# A nanobody against ribonuclease VapC

The target is ribonuclease VapC from Actinomycetota.

Target sequence: MTVAYLDTSAAVKLLVEEPESAALVDTLTAMPNLRLAASWLLHTELHCAAGRHPDAIDADAVRTVLDTIDLVDLTRGDMIAAGTLAPLRSNEAIHLAVAIRLGIDDVVTYDQELADAARRAGLGVMSPR

Starting nanobody, numbered sequentially: QVQLQESGGGLVQAGGSLRLSCAASGNTSNLLAMGWYRQAPGKERELVASILVTGIAYYADSVKGRFTISRDNAKNTVYLQMNSLKPEDTAVYYCAAKLGGSGSFGLTDEEAYNYWGQGTQVTVSS

Predicted complex (target, then binder):
Amino acid sequence: MTVAYLDTSAAVKLLVEEPESAALVDTLTAMPNLRLAASWLLHTELHCAAGRHPDAIDADAVRTVLDTIDLVDLTRGDMIAAGTLAPLRSNEAIHLAVAIRLGIDDVVTYDQELADAARRAGLGVMSPR
Amino acid sequence: QVQLQESGGGLVQAGGSLRLSCAASGNTSNLLAMGWYRQAPGKERELVASILVTGIAYYADSVKGRFTISRDNAKNTVYLQMNSLKPEDTAVYYCAAKLGGSGSFGLTDEEAYNYWGQGTQVTVSS
């Protein structure tokens, strides 16, 4: 069983059809033993995005996608570690801090700053195109 | 419980088109994906196309460019538009639905699909 960490930029491509969405689904489909993890920050981010864009993002679809991802609790340690990851913005830093704590091999992201930071921290990066 | 009802199968000449429909009813709020499998006589059932509840589609290589899957979000209905049909497309086509919470977004694993329709025959004559 392989686990990858899914950030908000990648999760949105599962909710809204964008140019990379088909490649992302193809890649996830080709890896039947891959499980997706994220922190509960993703829950907040996706529901807030659906609230801002109800015509594009269906809240019931957000719930179903989130139910298919292993969401883990945030800890105070994650917040402290995230604060050391400048110049990442706070949400990207929190995602990376959690991925590092979980010992995640790969981060699934389309955010270039998060991808670069993940590679520097020794994690792999998946950005199917 | 989810019930799936296929319609739209039939007999068509090679090069022709058919449109299949699959309506889902019951407790549909937790569906992650719906799709179409097919089984020709003497063959194993194979995925044709599947679509996430969000509209993002997956296609088997054998049908890319010829078949289009789509979803009507309001009706919990998926459609398979089959163009440029070939005799090798002859099969029973089954609608299938996958629940969320399975831990995987993979669409080809037949065992992960929780609900199945009765099937509709598509016959493509040469």

All the structures and binding effects we discuss are computed predictions, not laboratory measurements.

## The CDR loops and the target's helices

Our first mutant makes two changes in the binder, L31→P and G55→R, at residues that only graze target T64 and E17, respectively. Predicted binding is reduced. Neither new residue finds a lasting contact, and the backbones of binder S29 and G101 lose their hydrogen bonds to target R63 and T68. We cannot separate the two changes, and keep neither.

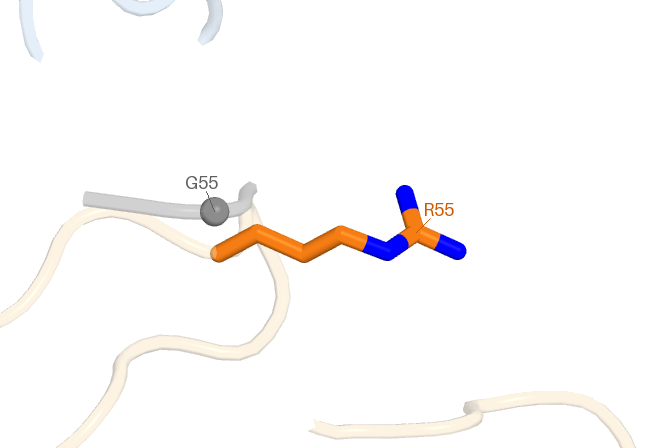
G55→R, with no target residue near enough to draw; close-ups show the old side chain in gray, the new in orange and target residues in blue. In every panel, a dashed line is a polar contact in that particular model; the description keeps to bonds found in a majority of the models.

Now take G100→A with F105→S, in CDR3. G100 brushes target T64 and T68, while F105 nestles among L14, L28, L36, V65, T68 and I69. The predicted loss is large, and the model cannot place the binder with confidence. Serine probably leaves that hydrophobic patch unfilled, though the alanine may contribute.

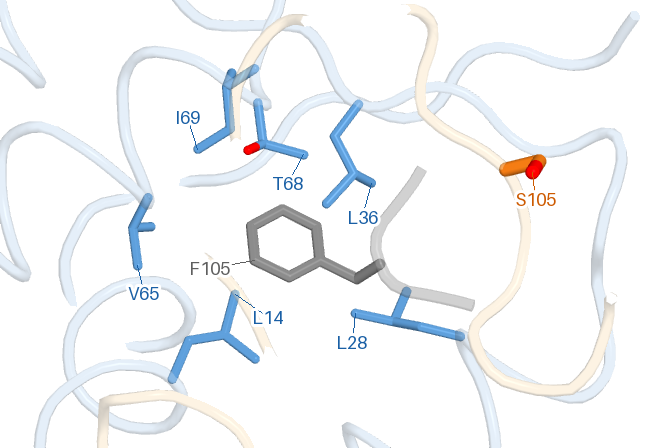
F105→S, laid onto the earlier design's pose, with target L14, L28, L36, V65, T68 and I69.

What about F105→Y, at the same patch, together with V53→P, whose valine lightly touches target A61? This pair is expected to hurt badly, and no reliable pose emerges. Burying a hydroxyl among leucines could be costly, but so could a proline that constrains CDR2.

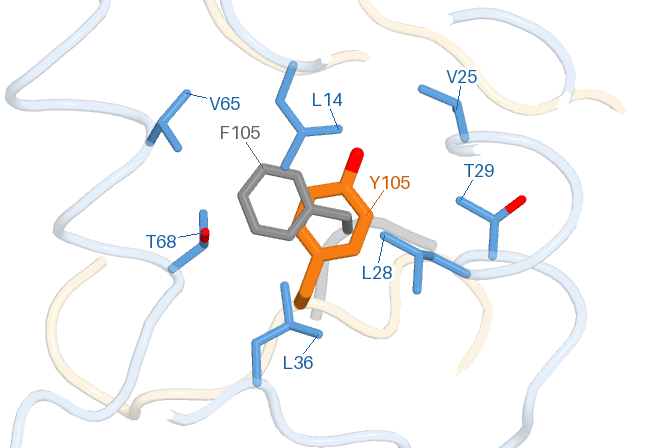
F105→Y with target L14, V25, L28, T29, L36, V65 and T68.

Next door, G106→P replaces a glycine that skims target L28 and T29. Predicted binding is essentially unchanged. Proline sits loosely by target T29, M31 and L34. Binder K64 gains a salt bridge to target D26, while G101 loses its hydrogen bond, so gains and losses may cancel. We stay with the starting design.

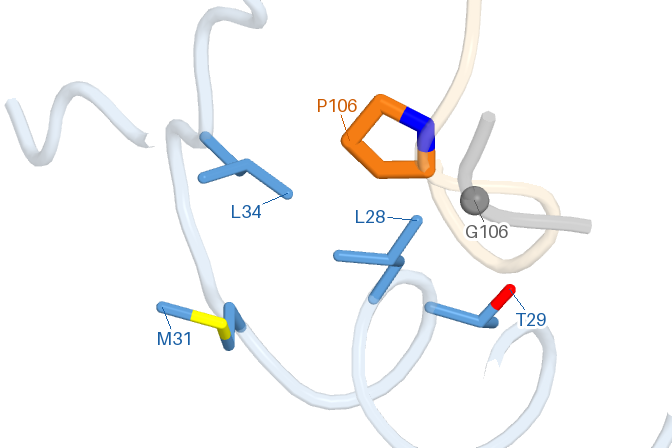
G106→P with target L28, T29, M31 and L34.

## Position 54 and CDR1

In CDR2, T54 hydrogen-bonds to the backbone of target L14 and rests against L14 and L15. We try T54→S, and predicted binding is improved. Serine keeps the hydrogen bond and the L15 contact, which suggests that the hydroxyl fits more comfortably without threonine's methyl group. This becomes the best design so far.

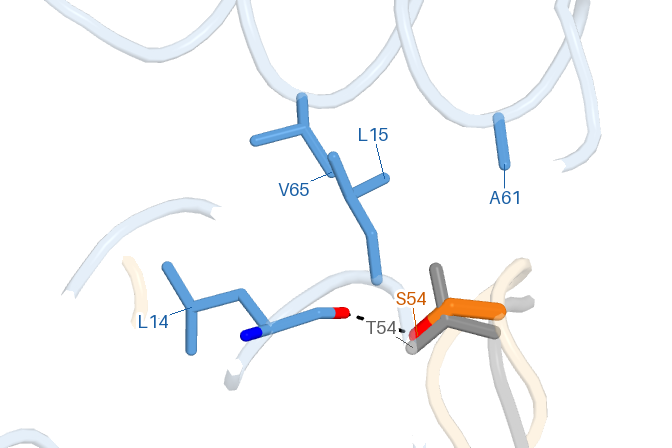
T54→S with target L14, L15, A61 and V65.

From there we make L31→Y, where the leucine hardly reaches target T64. The result is a predicted loss. Tyrosine gets no better grip, and binder S29 loses its hydrogen bond to target R63, as in our first mutant. Replacing L31 may disturb the loop, so the leucine stays.

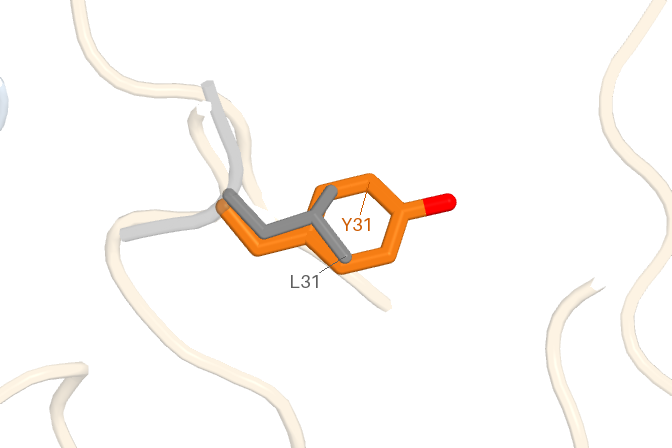
L31→Y, with no target residue near enough to draw.

Its neighbor L32 lies against target T64 and T68. Changing it, L32→F, brings a predicted gain. The ring also reaches target V65, and binder G101 and F105 form backbone-to-backbone hydrogen bonds with target D67 and L34, although some other CDR3 contacts go. A broader side chain plausibly covers this helix better. F32 joins S54 in the best design so far.

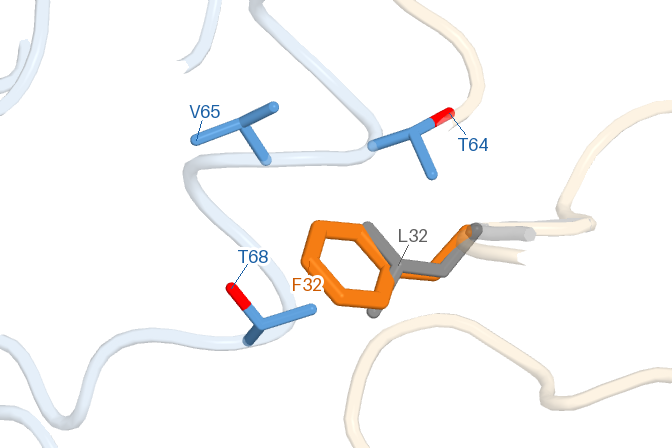
L32→F with target T64, V65 and T68.

Then comes N30→Y, at an asparagine in slight contact with target T64 and D67. This change is expected to hurt. Tyrosine does lean on target R63, so the contacts offer no clear explanation. We keep N30.

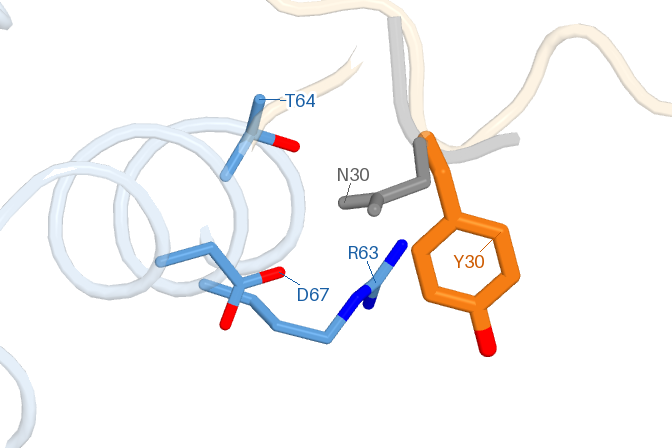
N30→Y with target R63, T64 and D67.

## CDR2 and CDR3 around target residues 21–36

The next mutant combines Y58→N and L107→Q. Y58 covers target D26 and T29, while L107 only grazes V25 and T29. Predicted binding is sharply reduced. Asparagine hydrogen-bonds to target D26 and the glutamine's backbone to R35, but the pose shifts, moving binder F32 from target T64 and V65 to L14, L28 and L36. The two original side chains may help set the orientation, though we cannot say which matters.

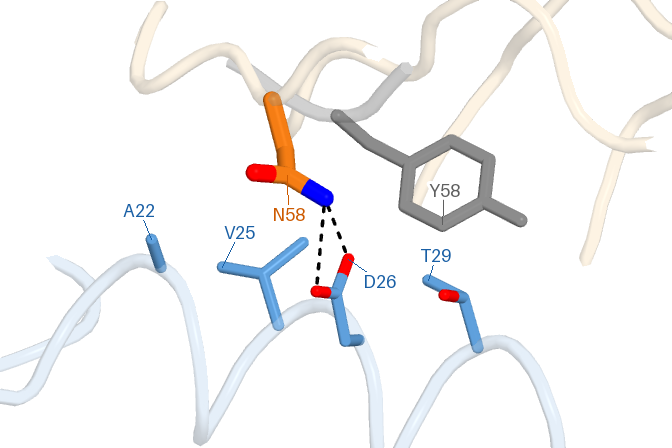
Y58→N with target A22, V25, D26 and T29.

Consider L52→K, where the leucine just reaches target L14 and V25. We get a large predicted loss and no trustworthy pose. The likely trouble is a charge placed beside hydrophobic residues, where it would give up water without finding a partner.

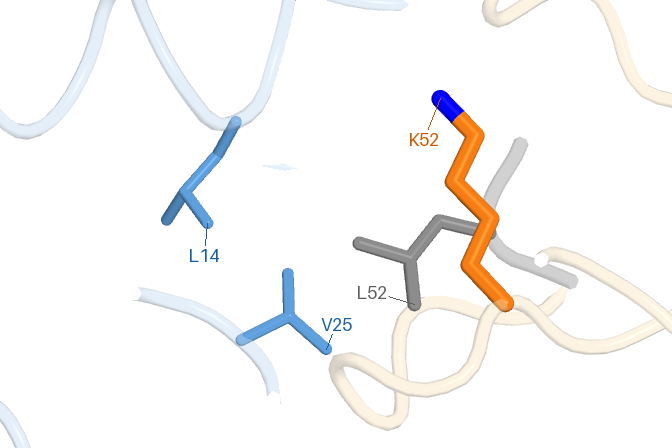
L52→K with target L14 and V25.

Back in CDR3, G106→Y replaces the glycine, now lightly touching target T29 and L34. It is expected to hurt considerably. Tyrosine lies against target P32 and N33 and hydrogen-bonds to the backbone from P32 to L34, but binder F105 loses its own backbone bond to L34. The bulky ring may make its contacts at its neighbor's expense.

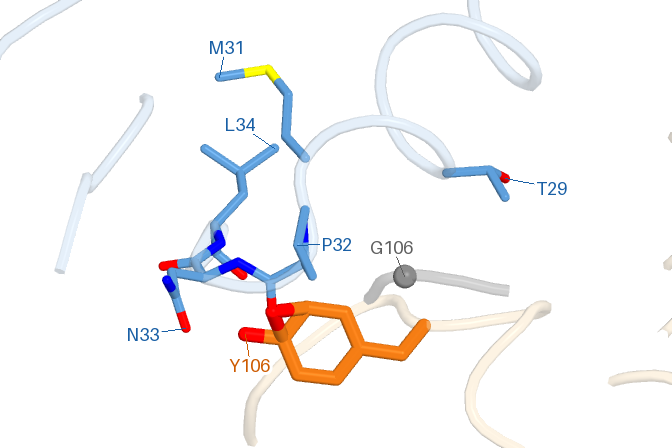
G106→Y with target T29, M31, P32, N33 and L34.

Now we pair I56→V with G103→S. I56 contacts target L14, E17, S21 and V25, and the G103 backbone hydrogen-bonds to target R35. Predicted binding is greatly reduced. Yet valine gives up only L14, and serine keeps the bond. The contacts do not account for so large a drop, and neither change is retained.

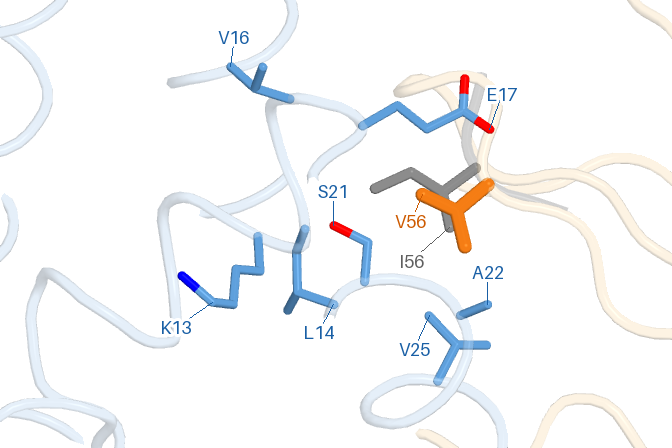
I56→V with target K13, L14, V16, E17, S21, A22 and V25.

With S104→A, we alter a serine resting on target N33. Predicted binding stays about the same. Alanine merely brushes target L34 and R35, so the hydroxyl seems dispensable. The best design so far still carries just F32 and S54 as changes.

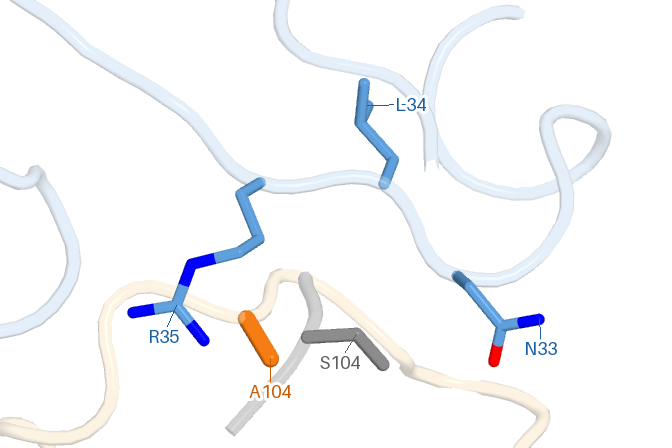
S104→A with target N33, L34 and R35.

Another mutant joins I56→T to G106→P. Again, the isoleucine contacts target L14, E17, S21 and V25, and the glycine skims T29 and L34. Together they give a predicted gain. Threonine settles against target S21, A22 and V25, and proline against T29 and L34. Binder N30 gains a hydrogen bond to target T64 and L52 closes on V25, while S54 loses its hydrogen bond but reaches V16.

Threonine may suit this partly polar surface, and proline may steady CDR3. But proline alone was neutral in an earlier background and threonine is untested alone, so the credit belongs to the pair. Both enter the best design so far.

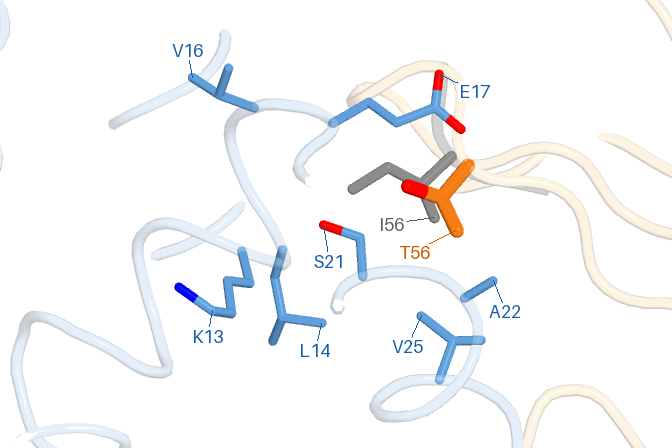
I56→T with target K13, L14, V16, E17, S21, A22 and V25.

## The surface around target L14 and L15

Binder F105 now sits among target L14, L28 and L36, its backbone bonded to L34. We make F105→L on its own. The predicted loss is severe. The pose shifts and leucine holds no stable contact. Being hydrophobic is apparently not enough: this patch seems to need the size and flat shape of phenylalanine.

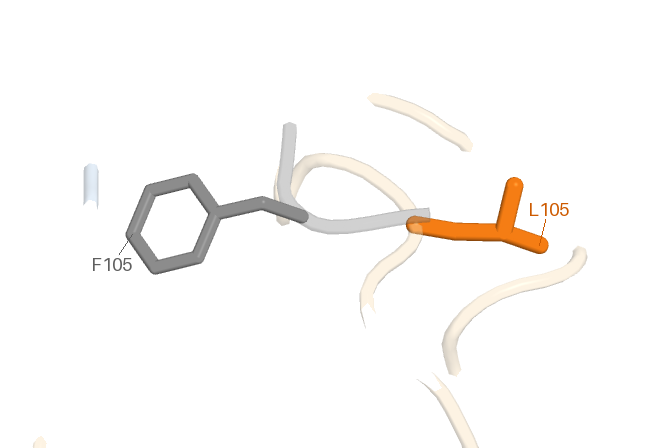
F105→L, with the old binder laid onto the new pose and no target residue near enough to draw.

Binder S54 rests against target L15 and V16, and S54→T restores the starting residue. Predicted binding is strongly reduced. Threonine regains the hydrogen bond to the target's L14 backbone, but binder V53 loses target A61, T56 loses A22, and N30 switches from T64 to R63. The extra methyl may nudge the loops out of place, consistent with the earlier preference for serine.

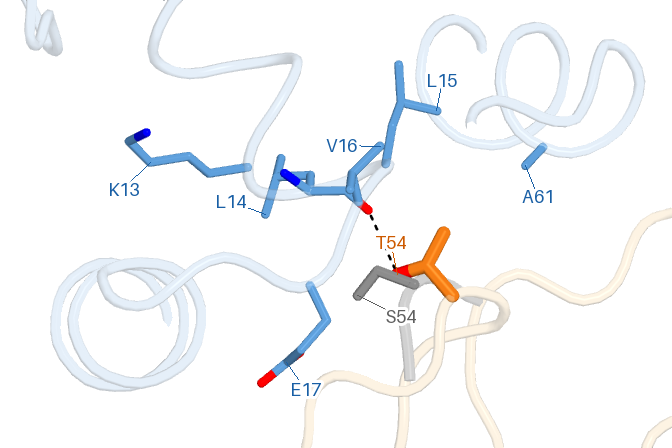
S54→T with target K13, L14, L15, V16, E17 and A61.

## What this target wants

The best design overall carries L32→F, T54→S, I56→T and G106→P. Its modelled interface is confident, and its predicted binding is greatly improved over the start.

Final sequence: QVQLQESGGGLVQAGGSLRLSCAASGNTSNLFAMGWYRQAPGKERELVASILVSGTAYYADSVKGRFTISRDNAKNTVYLQMNSLKPEDTAVYYCAAKLGGSGSFPLTDEEAYNYWGQGTQVTVSS

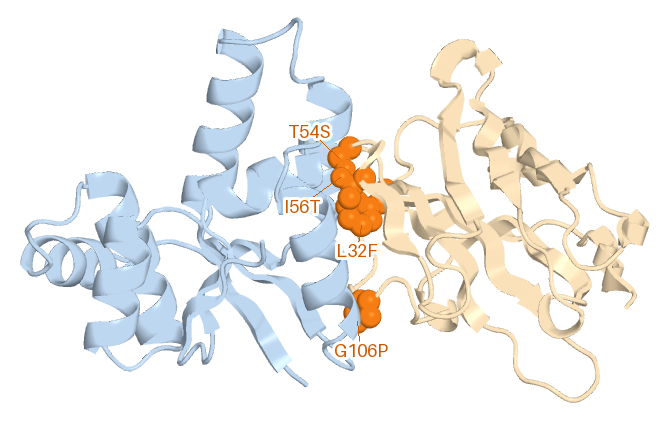
The whole final complex, with the target in pale blue, the binder in pale orange and side chains that differ from the start as orange spheres.

The predictions favor phenylalanine in two places: binder position 105, among target L14, L28 and L36, and position 32, against target T64 and T68. In CDR2, they favor a small serine at 54 beside target L15 and V16, and a hydrophobic leucine at 52 against V25. Threonine at 56, along the target's S21–V25 helix, is favored together with proline at 106, against T29 and L34.

Around these, the model retains binder Y58 over target V25, D26 and T29, and N30 hydrogen-bonded to T64. CDR3 adds backbone hydrogen bonds from G101, F105 and L107 to target D67, L34 and T29, respectively.

The predictions argue against replacing F105, placing lysine at 52, returning to threonine at 54, or putting tyrosine at 30, 31 or 106. New hydrogen bonds do not by themselves bring a predicted gain, so we should judge each change by what happens across the whole interface.